The target is ATP synthase subunit delta from Leptotrichiaceae, possibly a single domain of it: MENLSIARRYAEAIYKVAEEKDEVFEVFEMLNVILEHIENDEDFKKFLTYPIIGKEEKKELINRIYRDIKNEPLDILDYLIEKDRLLHIKEINEQYSKIYYEAHKKLIVTAIFPKELSTDQKERLRKKLVKMKQKEVVIHYKVDENLIGGGIIKINDDVIDGSIKTQIKELKR

The starting design is a 76-residue minibinder: SAEAERRLRELARALIQFFIDLLENGQDMSDEENLEAFRRFAANYSDDPYTPEEQALIRLVYIILKIALRVRAARQ

Predicted complex (target, then binder):
Amino acid sequence: MENLSIARRYAEAIYKVAEEKDEVFEVFEMLNVILEHIENDEDFKKFLTYPIIGKEEKKELINRIYRDIKNEPLDILDYLIEKDRLLHIKEINEQYSKIYYEAHKKLIVTAIFPKELSTDQKERLRKKLVKMKQKEVVIHYKVDENLIGGGIIKINDDVIDGSIKTQIKELKR
Amino acid sequence: SAEAERRLRELARALIQFFIDLLENGQDMSDEENLEAFRRFAANYSDDPYTPEEQALIRLVYIILKIALRVRAARQ
């Protein structure tokens, strides 16, 4: 967890700056786009670590690329480039996402079932989770045909058993 | 060497400046026209053959240009 603690500190700093500028969602979108590019292109990663290209040139080029998407949160990119943290953007984005959803009183829920739920079942699960947690929820559904019996509900990376399993027995019927 | 490093830094600055000029002024050109303009700039920048390090730098900036054009296209 030493790397997660560092990523959390960067995410908290980025979120605070974004909040002061009223750009919290725009920063979230930008981080996701950059993450996609970094994960899908090995030469983009190589560029970010290429030592003969100075940090100022990297900032200028990266800002020009992403200016057409969003003009406002480019200071966040400059910060990450200056601190040599842009390659850790996956971990930073994960922590920023948690701070974002916590601040907006939404829970991130992963629901894993042996069969895909119907639309009606999904809506009933969402309503039960909202009532139980008194928060809006974002549910990511997954199917794992190897599960026996009920499903698995994870909230913010935690596995929740007990009371949620009781509530979802209606969904199996 | 110091001379080779200086040459490489000068090439980097030139490539990045041309990259930025393309994105500022090449909006009326297709993606392929922008990529060809970059290739021609790089081919004509030096009369001397490029070292492997210089070739790698050119390739990296070229790939970043392709990403930039893809980003711009997604906004359209």

The target site is mostly helical. Its hydrophobic surface includes Phe44, Phe47, Leu61, Ile65 and Ile69, next to a loop carrying Tyr50, Ile52 and Ile53. Around these lie polar target residues such as His37, Asp41, Asp43, Glu57, Glu60, Arg64, Arg67 and Asp68. The binder meets the site with helices 1 and 3.

All structures and effects on binding here are computed predictions, not measurements. Each candidate is made from, and compared with, the best design so far, called the parent.

## Candidate 1: position 57

Problem: Does mutating binder Leu57 to Trp sacrifice binding strength?

Solution: Yes, predicted strength falls sharply. In the parent, Leu57 on helix 3 rests against target Tyr50 and Ile53. With Trp, the binder cannot be placed reliably, perhaps because the large ring does not fit beside that loop. The parent stays.

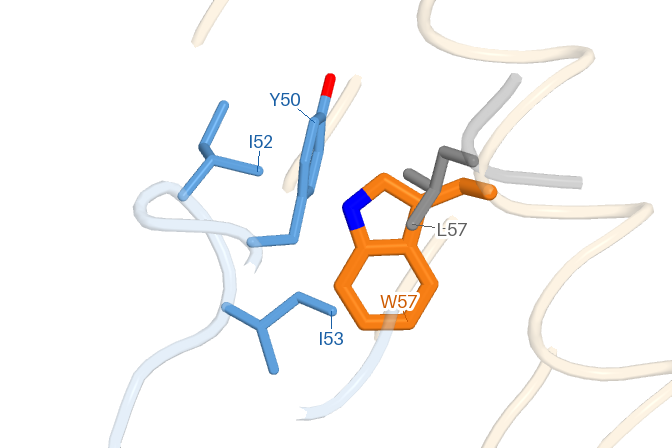
Leu57 to Trp, with the old side chain gray, the new one orange, and target Tyr50, Ile52 and Ile53 blue. These views use one predicted model apiece and draw its polar contacts as dashes; the discussion ignores those that don't recur across predictions.

## Candidate 2: position 64

Problem: Is changing binder Ile64 to Tyr bad news for binding?

Solution: Yes, predicted binding suffers badly. Ile64, on helix 3, nestles among target Phe44, Phe47, Leu61 and Ile65. The Tyr variant yields no trustworthy complex, so we can only infer that a bulky, polar-tipped ring suits this greasy patch poorly. Ile64 is retained.

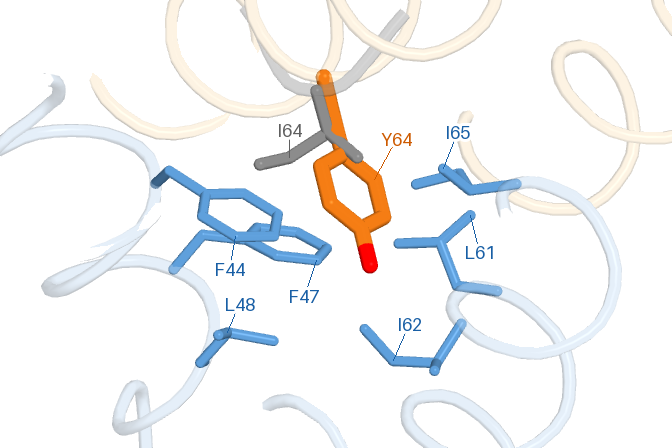
Ile64 to Tyr, shown with target Phe44, Phe47, Leu61 and Ile65.

## Candidate 3: positions 5 and 75

Problem: Weaker or stronger: the binder with Glu5 to Val and Arg75 to Ile?

Solution: Neither, by prediction. On helix 1, Val5 only grazes target Ile52, which Glu5 lies against. On helix 3, Ile75 still meets target Asp68 and Ile69 but lacks the arginine's hydrogen bond to the Asp68 backbone. Neither mutation is kept.

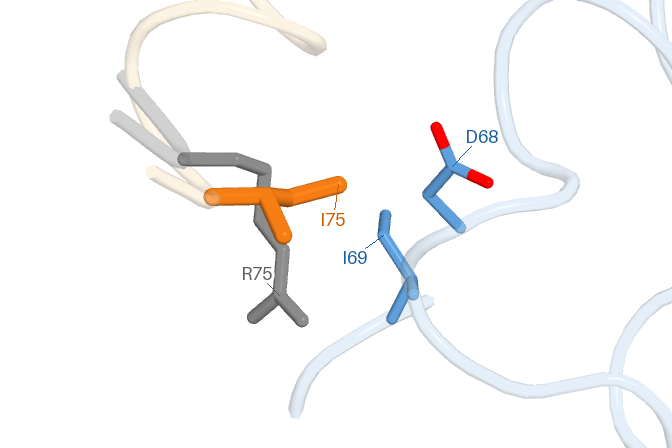
Arg75 to Ile beside target Asp68 and Ile69.

## Candidate 4: positions 19 and 53

Problem: Might Phe19 to Tyr, together with Glu53 to Phe, make this a weaker binder?

Solution: Yes, it is predicted to be weaker. In the parent, Phe19 on helix 1 contacts target Leu61 and Ile65, while Glu53 on helix 3 brushes target Tyr50. The new arrangement is too uncertain to read. A hydroxyl among hydrophobic neighbours could be costly, but either mutation may be responsible, and both are dropped.

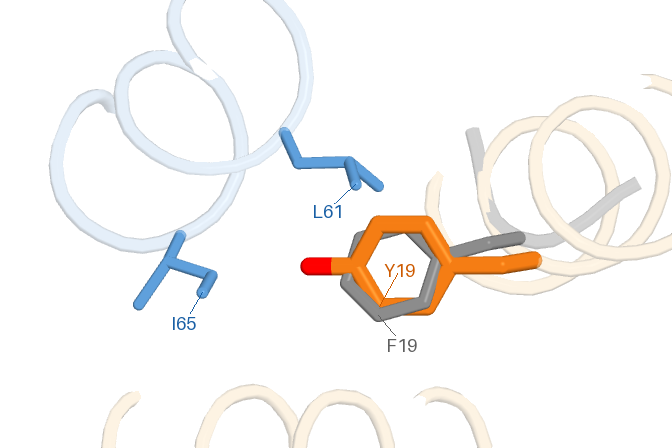
Phe19 to Tyr near target Leu61 and Ile65.

## Candidate 5: position 67

Problem: Does mutating binder Ile67 to Phe improve recognition of the target?

Solution: Yes, modelled recognition improves. On helix 3, Phe67 meets the same target residues as Ile67: His37, Asp41 and Phe44. Its broad ring plausibly covers the aromatic neighbours better. The gain comes even though binder Glu24 loses its salt bridge to target Arg64. This candidate becomes the parent.

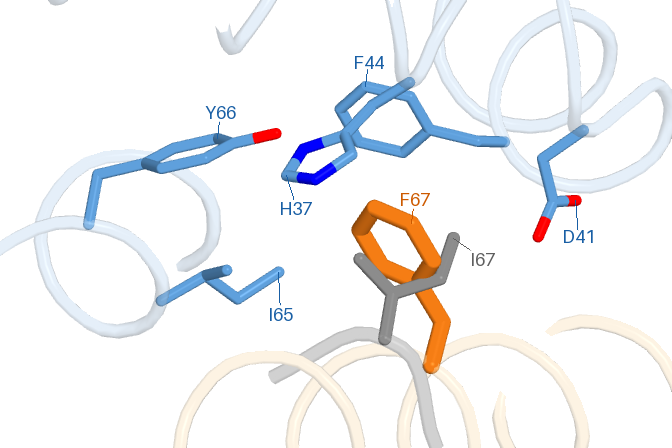
Ile67 to Phe, shown with target His37, Asp41 and Phe44.

## Candidate 6: position 63

Problem: Does changing binder Ile63 to Gly sacrifice binding strength?

Solution: No, predicted strength improves. Ile63 on helix 3 presses against target Asp43, which Gly63 hardly reaches. Taking a hydrophobic group away from a charge might help, but glycine usually destabilizes helices, and the contacts alone do not explain the gain. Gly63 is carried forward.

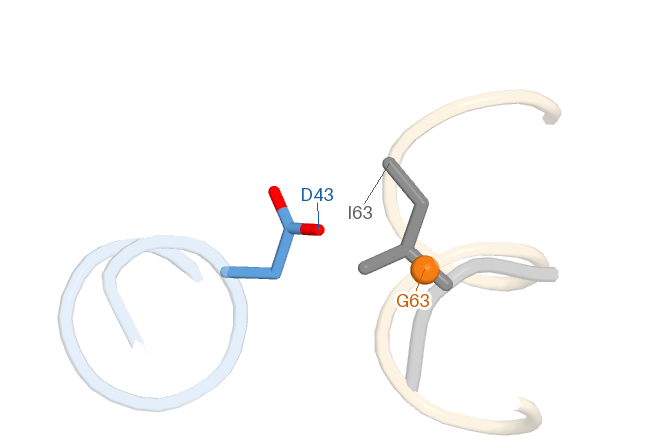
Ile63 to Gly beside target Asp43.

## Candidate 7: positions 57 and 68

Problem: Are the binder mutations Leu57 to Lys and Ala68 to Met bad news for binding?

Solution: Yes, computed binding suffers greatly. On the parent's helix 3, Leu57 lies against target Tyr50 and Ala68 against target Ile65. No dependable binding geometry emerges for the candidate. Added charge at 57 or added bulk at 68 could be to blame. The parent is unchanged.

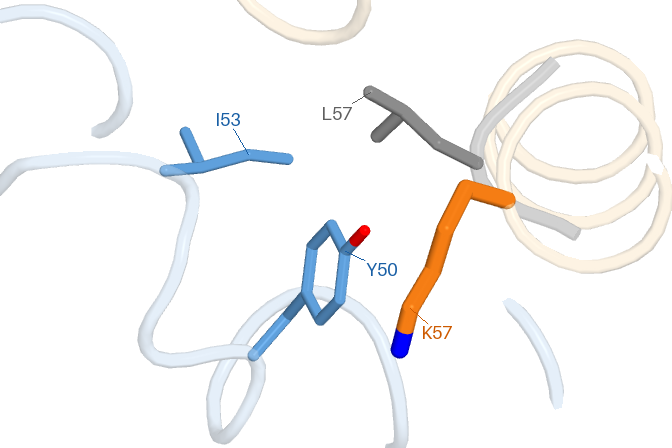
Leu57 to Lys near target Tyr50 and Ile53.

## Candidate 8: position 64

Problem: Weaker or stronger: the binder with Ile64 to Arg?

Solution: Weaker, in the prediction. In this parent, Ile64 touches target Asp43, Phe47 and Leu61. Arg64 keeps those neighbours, reaches target Phe44 and forms a salt bridge with target Asp41. However, binder Arg70 loses its own bridge to that aspartate, and binder Phe67 parts from target Asp41 and Phe44. The new contacts seem to displace more useful ones, and Ile64 stays.

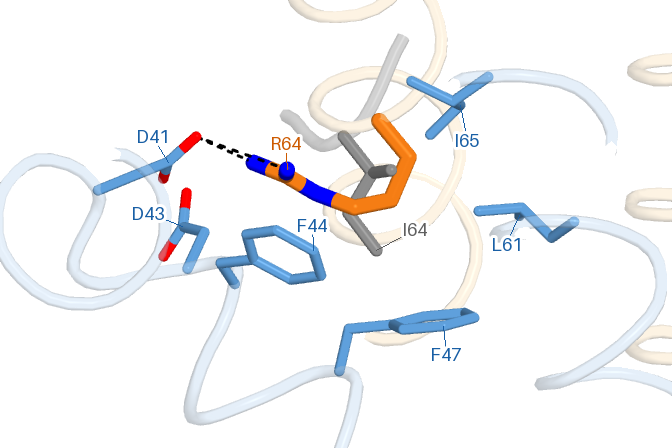
Ile64 to Arg among target Asp41, Asp43, Phe44, Phe47 and Leu61.

## Candidate 9: position 16

Problem: Would Ile16 to Val make this a weaker binder?

Solution: Not weaker, just about equivalent in predicted binding. The shorter side chain on helix 1 still meets target Glu57 and Leu61 but no longer Ile53, and binder Ile64 loses touch with target Leu61. The trim appears tolerable, but it is not adopted.

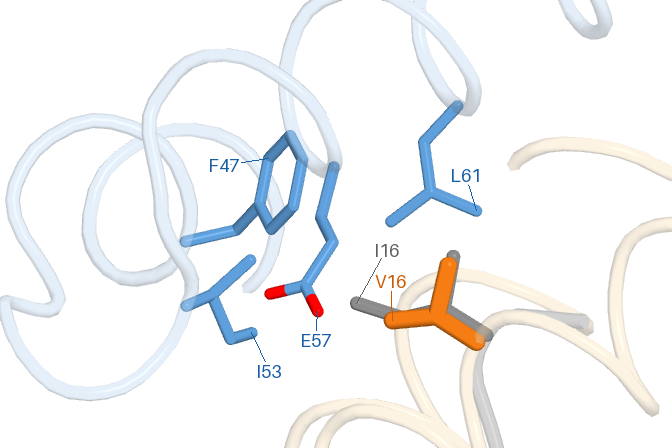
Ile16 to Val, shown with target Ile53, Glu57 and Leu61.

## Candidate 10: positions 12 and 63

Problem: Do the binder mutations Ala12 to Ile and Gly63 to Arg improve recognition of the target?

Solution: No, predicted recognition is essentially unaffected. Ala12 on helix 1 only skims target Ile52 and Ile53, whereas Ile12 engages both, plus target Glu57. Arg63 adds a salt bridge to target Asp43. Meanwhile, binder Ile16 loses target Ile53 and Leu61, which may cancel any benefit. Both mutations are left behind.

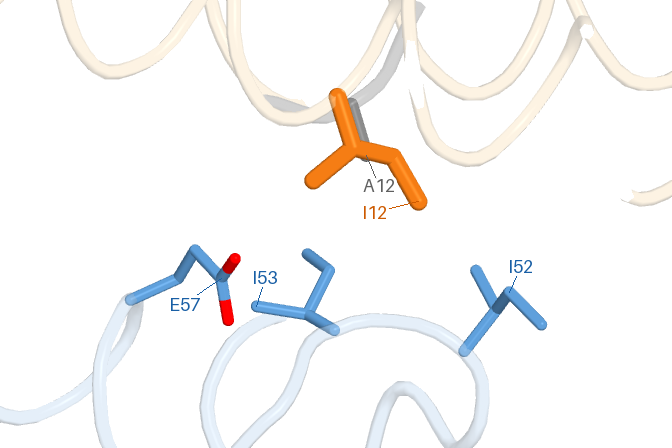
Ala12 to Ile near target Ile52, Ile53 and Glu57.

## Candidate 11: positions 61 and 75

Problem: Does the binder sacrifice strength with Val61 to Met and Arg75 to Ala?

Solution: No, computed strength improves. On helix 3, Val61 has no consistent partner, but the longer Met61 reaches target Phe47. Ala75 gives up the arginine's salt bridge to target Asp68 and just brushes Ile69, while binder Ile64 loses target Leu61. The new hydrophobic contact is a plausible cause, though neither mutation is tested alone. Both enter the parent.

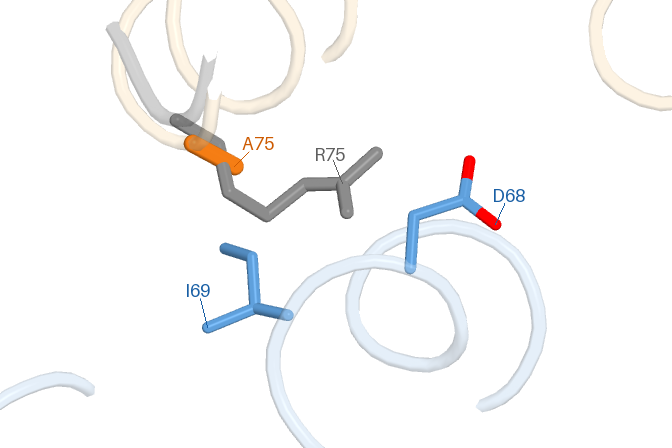
Arg75 to Ala beside target Asp68 and Ile69.

## Candidate 12: position 19

Problem: Is changing binder Phe19 to Ile bad news for binding?

Solution: No, good news: predicted binding rises. Phe19 contacts target Leu61 and Ile65, and Ile19 keeps only Leu61, but nearby binder Ile16 now reaches target Phe47. A smaller hydrophobic residue may let helix 1 settle more favorably. Ile19 is kept.

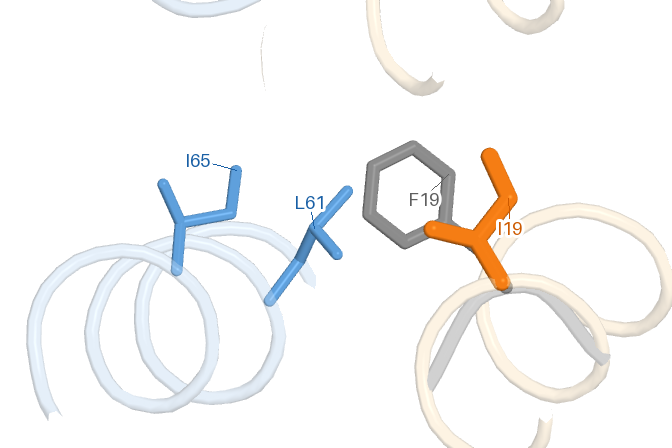
Phe19 to Ile near target Leu61 and Ile65.

## Candidate 13: position 67

Problem: Weaker or stronger: the binder with Phe67 to Tyr?

Solution: Weaker, as modelled. Tyr67 retains the ring's contacts with target His37, Asp41, Phe44 and Ile65, and adds hydrogen bonds to target His37 and Tyr66. These contacts do not explain the decline; possibly the bonds fail to repay the cost of stripping water from the hydroxyl. Phe67 remains.

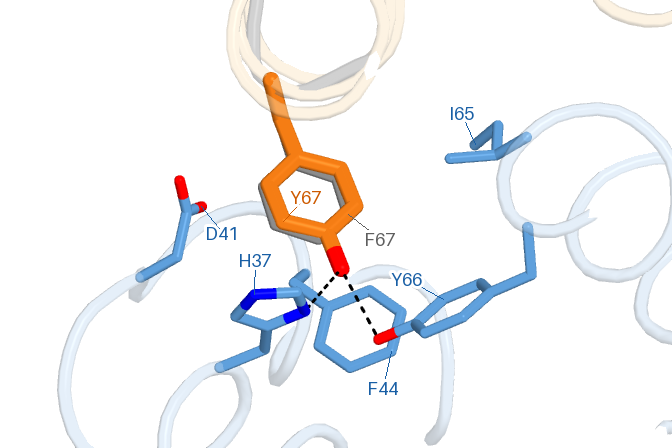
Phe67 to Tyr among target His37, Asp41, Phe44, Ile65 and Tyr66.

## Candidate 14: positions 20 and 72

Problem: Might Ile20 to Arg, paired with Arg72 to Lys, make this a weaker binder?

Solution: No, it is predicted to be roughly equivalent. Ile20 on helix 1 meets target Glu60, Leu61 and Arg64. Arg20 keeps the first two and forms a salt bridge with Glu60, but both it and binder Glu24 lose their packing against target Arg64, perhaps an even trade. On helix 3, Lys72 drops a faint contact with target Asp68. The parent stands.

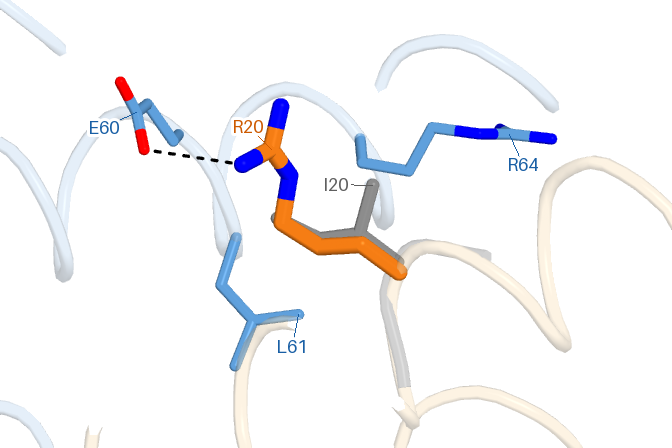
Ile20 to Arg, shown with target Glu60, Leu61 and Arg64.

## Candidate 15: position 61

Problem: Does mutating binder Met61 to Phe improve recognition of the target?

Solution: No, computed recognition is about the same. Phe61 keeps target Phe47 and extends to Ile53 and Leu61, while binder Ile16 loses target Phe47 and Ile53. The two binder side chains seem to compete for one surface. Met61 stays.

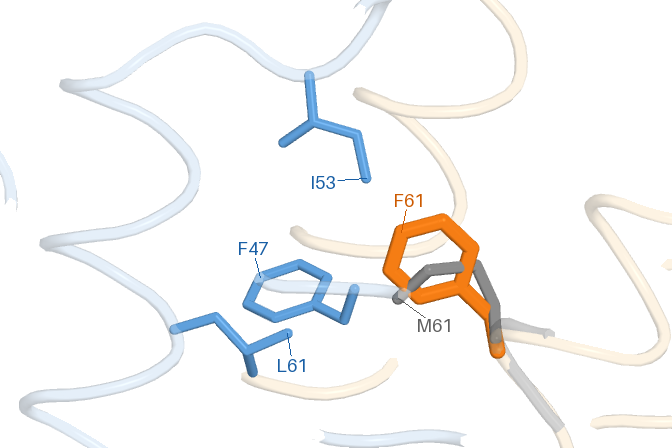
Met61 to Phe near target Phe47, Ile53 and Leu61.

## Candidate 16: positions 53 and 64

Problem: Does the binder sacrifice strength with Glu53 to Ala and Ile64 to Val?

Solution: No, predicted strength is preserved. Ala53, like Glu53, only grazes target Tyr50. Val64 holds target Asp43 and Phe47 but loses Phe44, which suggests that a compact aliphatic residue suffices here. Neither mutation is carried forward.

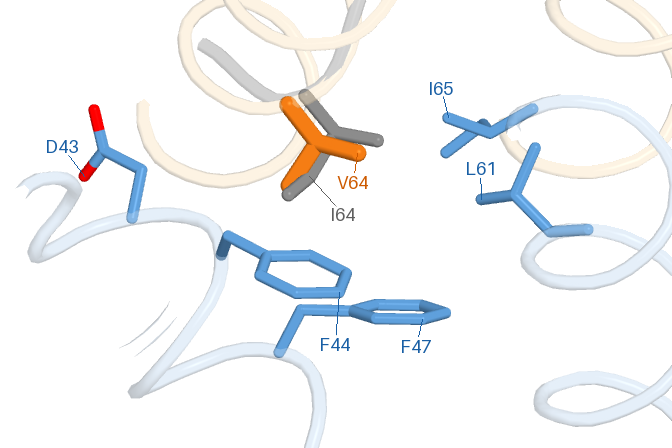
Ile64 to Val, shown with target Asp43, Phe44 and Phe47.

## What this target wants

The best design is candidate 12, which carries Phe19 to Ile, Val61 to Met, Ile63 to Gly, Ile67 to Phe and Arg75 to Ala: SAEAERRLRELARALIQFIIDLLENGQDMSDEENLEAFRRFAANYSDDPYTPEEQALIRLMYGILKFALRVRAAAQ

Its predicted binding is far better than that of the starting design, and its interface is modelled with confidence.

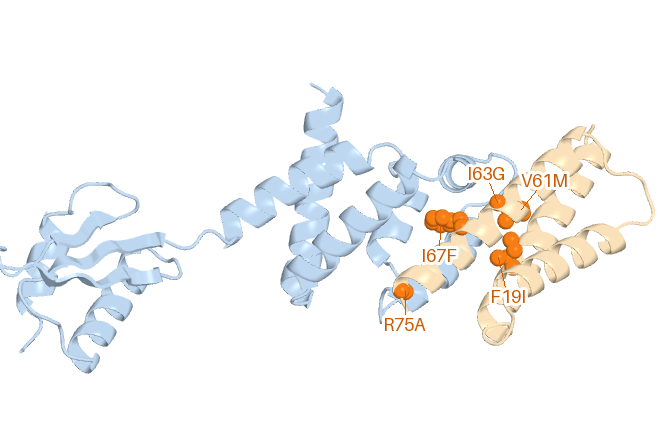
The final complex, with the target pale blue, the binder pale orange, and side chains that differ from the start as orange spheres.

The predictions favor a well-fitted hydrophobic face. On binder helix 3, that means Ile or Val at 64 against target Phe47, Phe at 67 against target His37 and Phe44, and Leu at 57 beside target Tyr50. Met or Phe at 61 also reaches target Phe47. Gly is preferred to Ile at 63, and position 75 does not appear to need a charge.

On helix 1, the predictions favor aliphatic residues at 16 and 19 over target Leu61. Salt bridges join binder Arg13 to target Glu57, binder Glu24 to target Arg64 and Arg67, and, from helix 3, binder Arg70 to target Asp41, although no candidate mutates these positions.

The predictions disfavor Trp at 57, Tyr or Arg at 64, and Tyr in place of Phe at 67. They also give little reward for extra salt bridges or bulk that cost a neighbouring binder residue its contacts.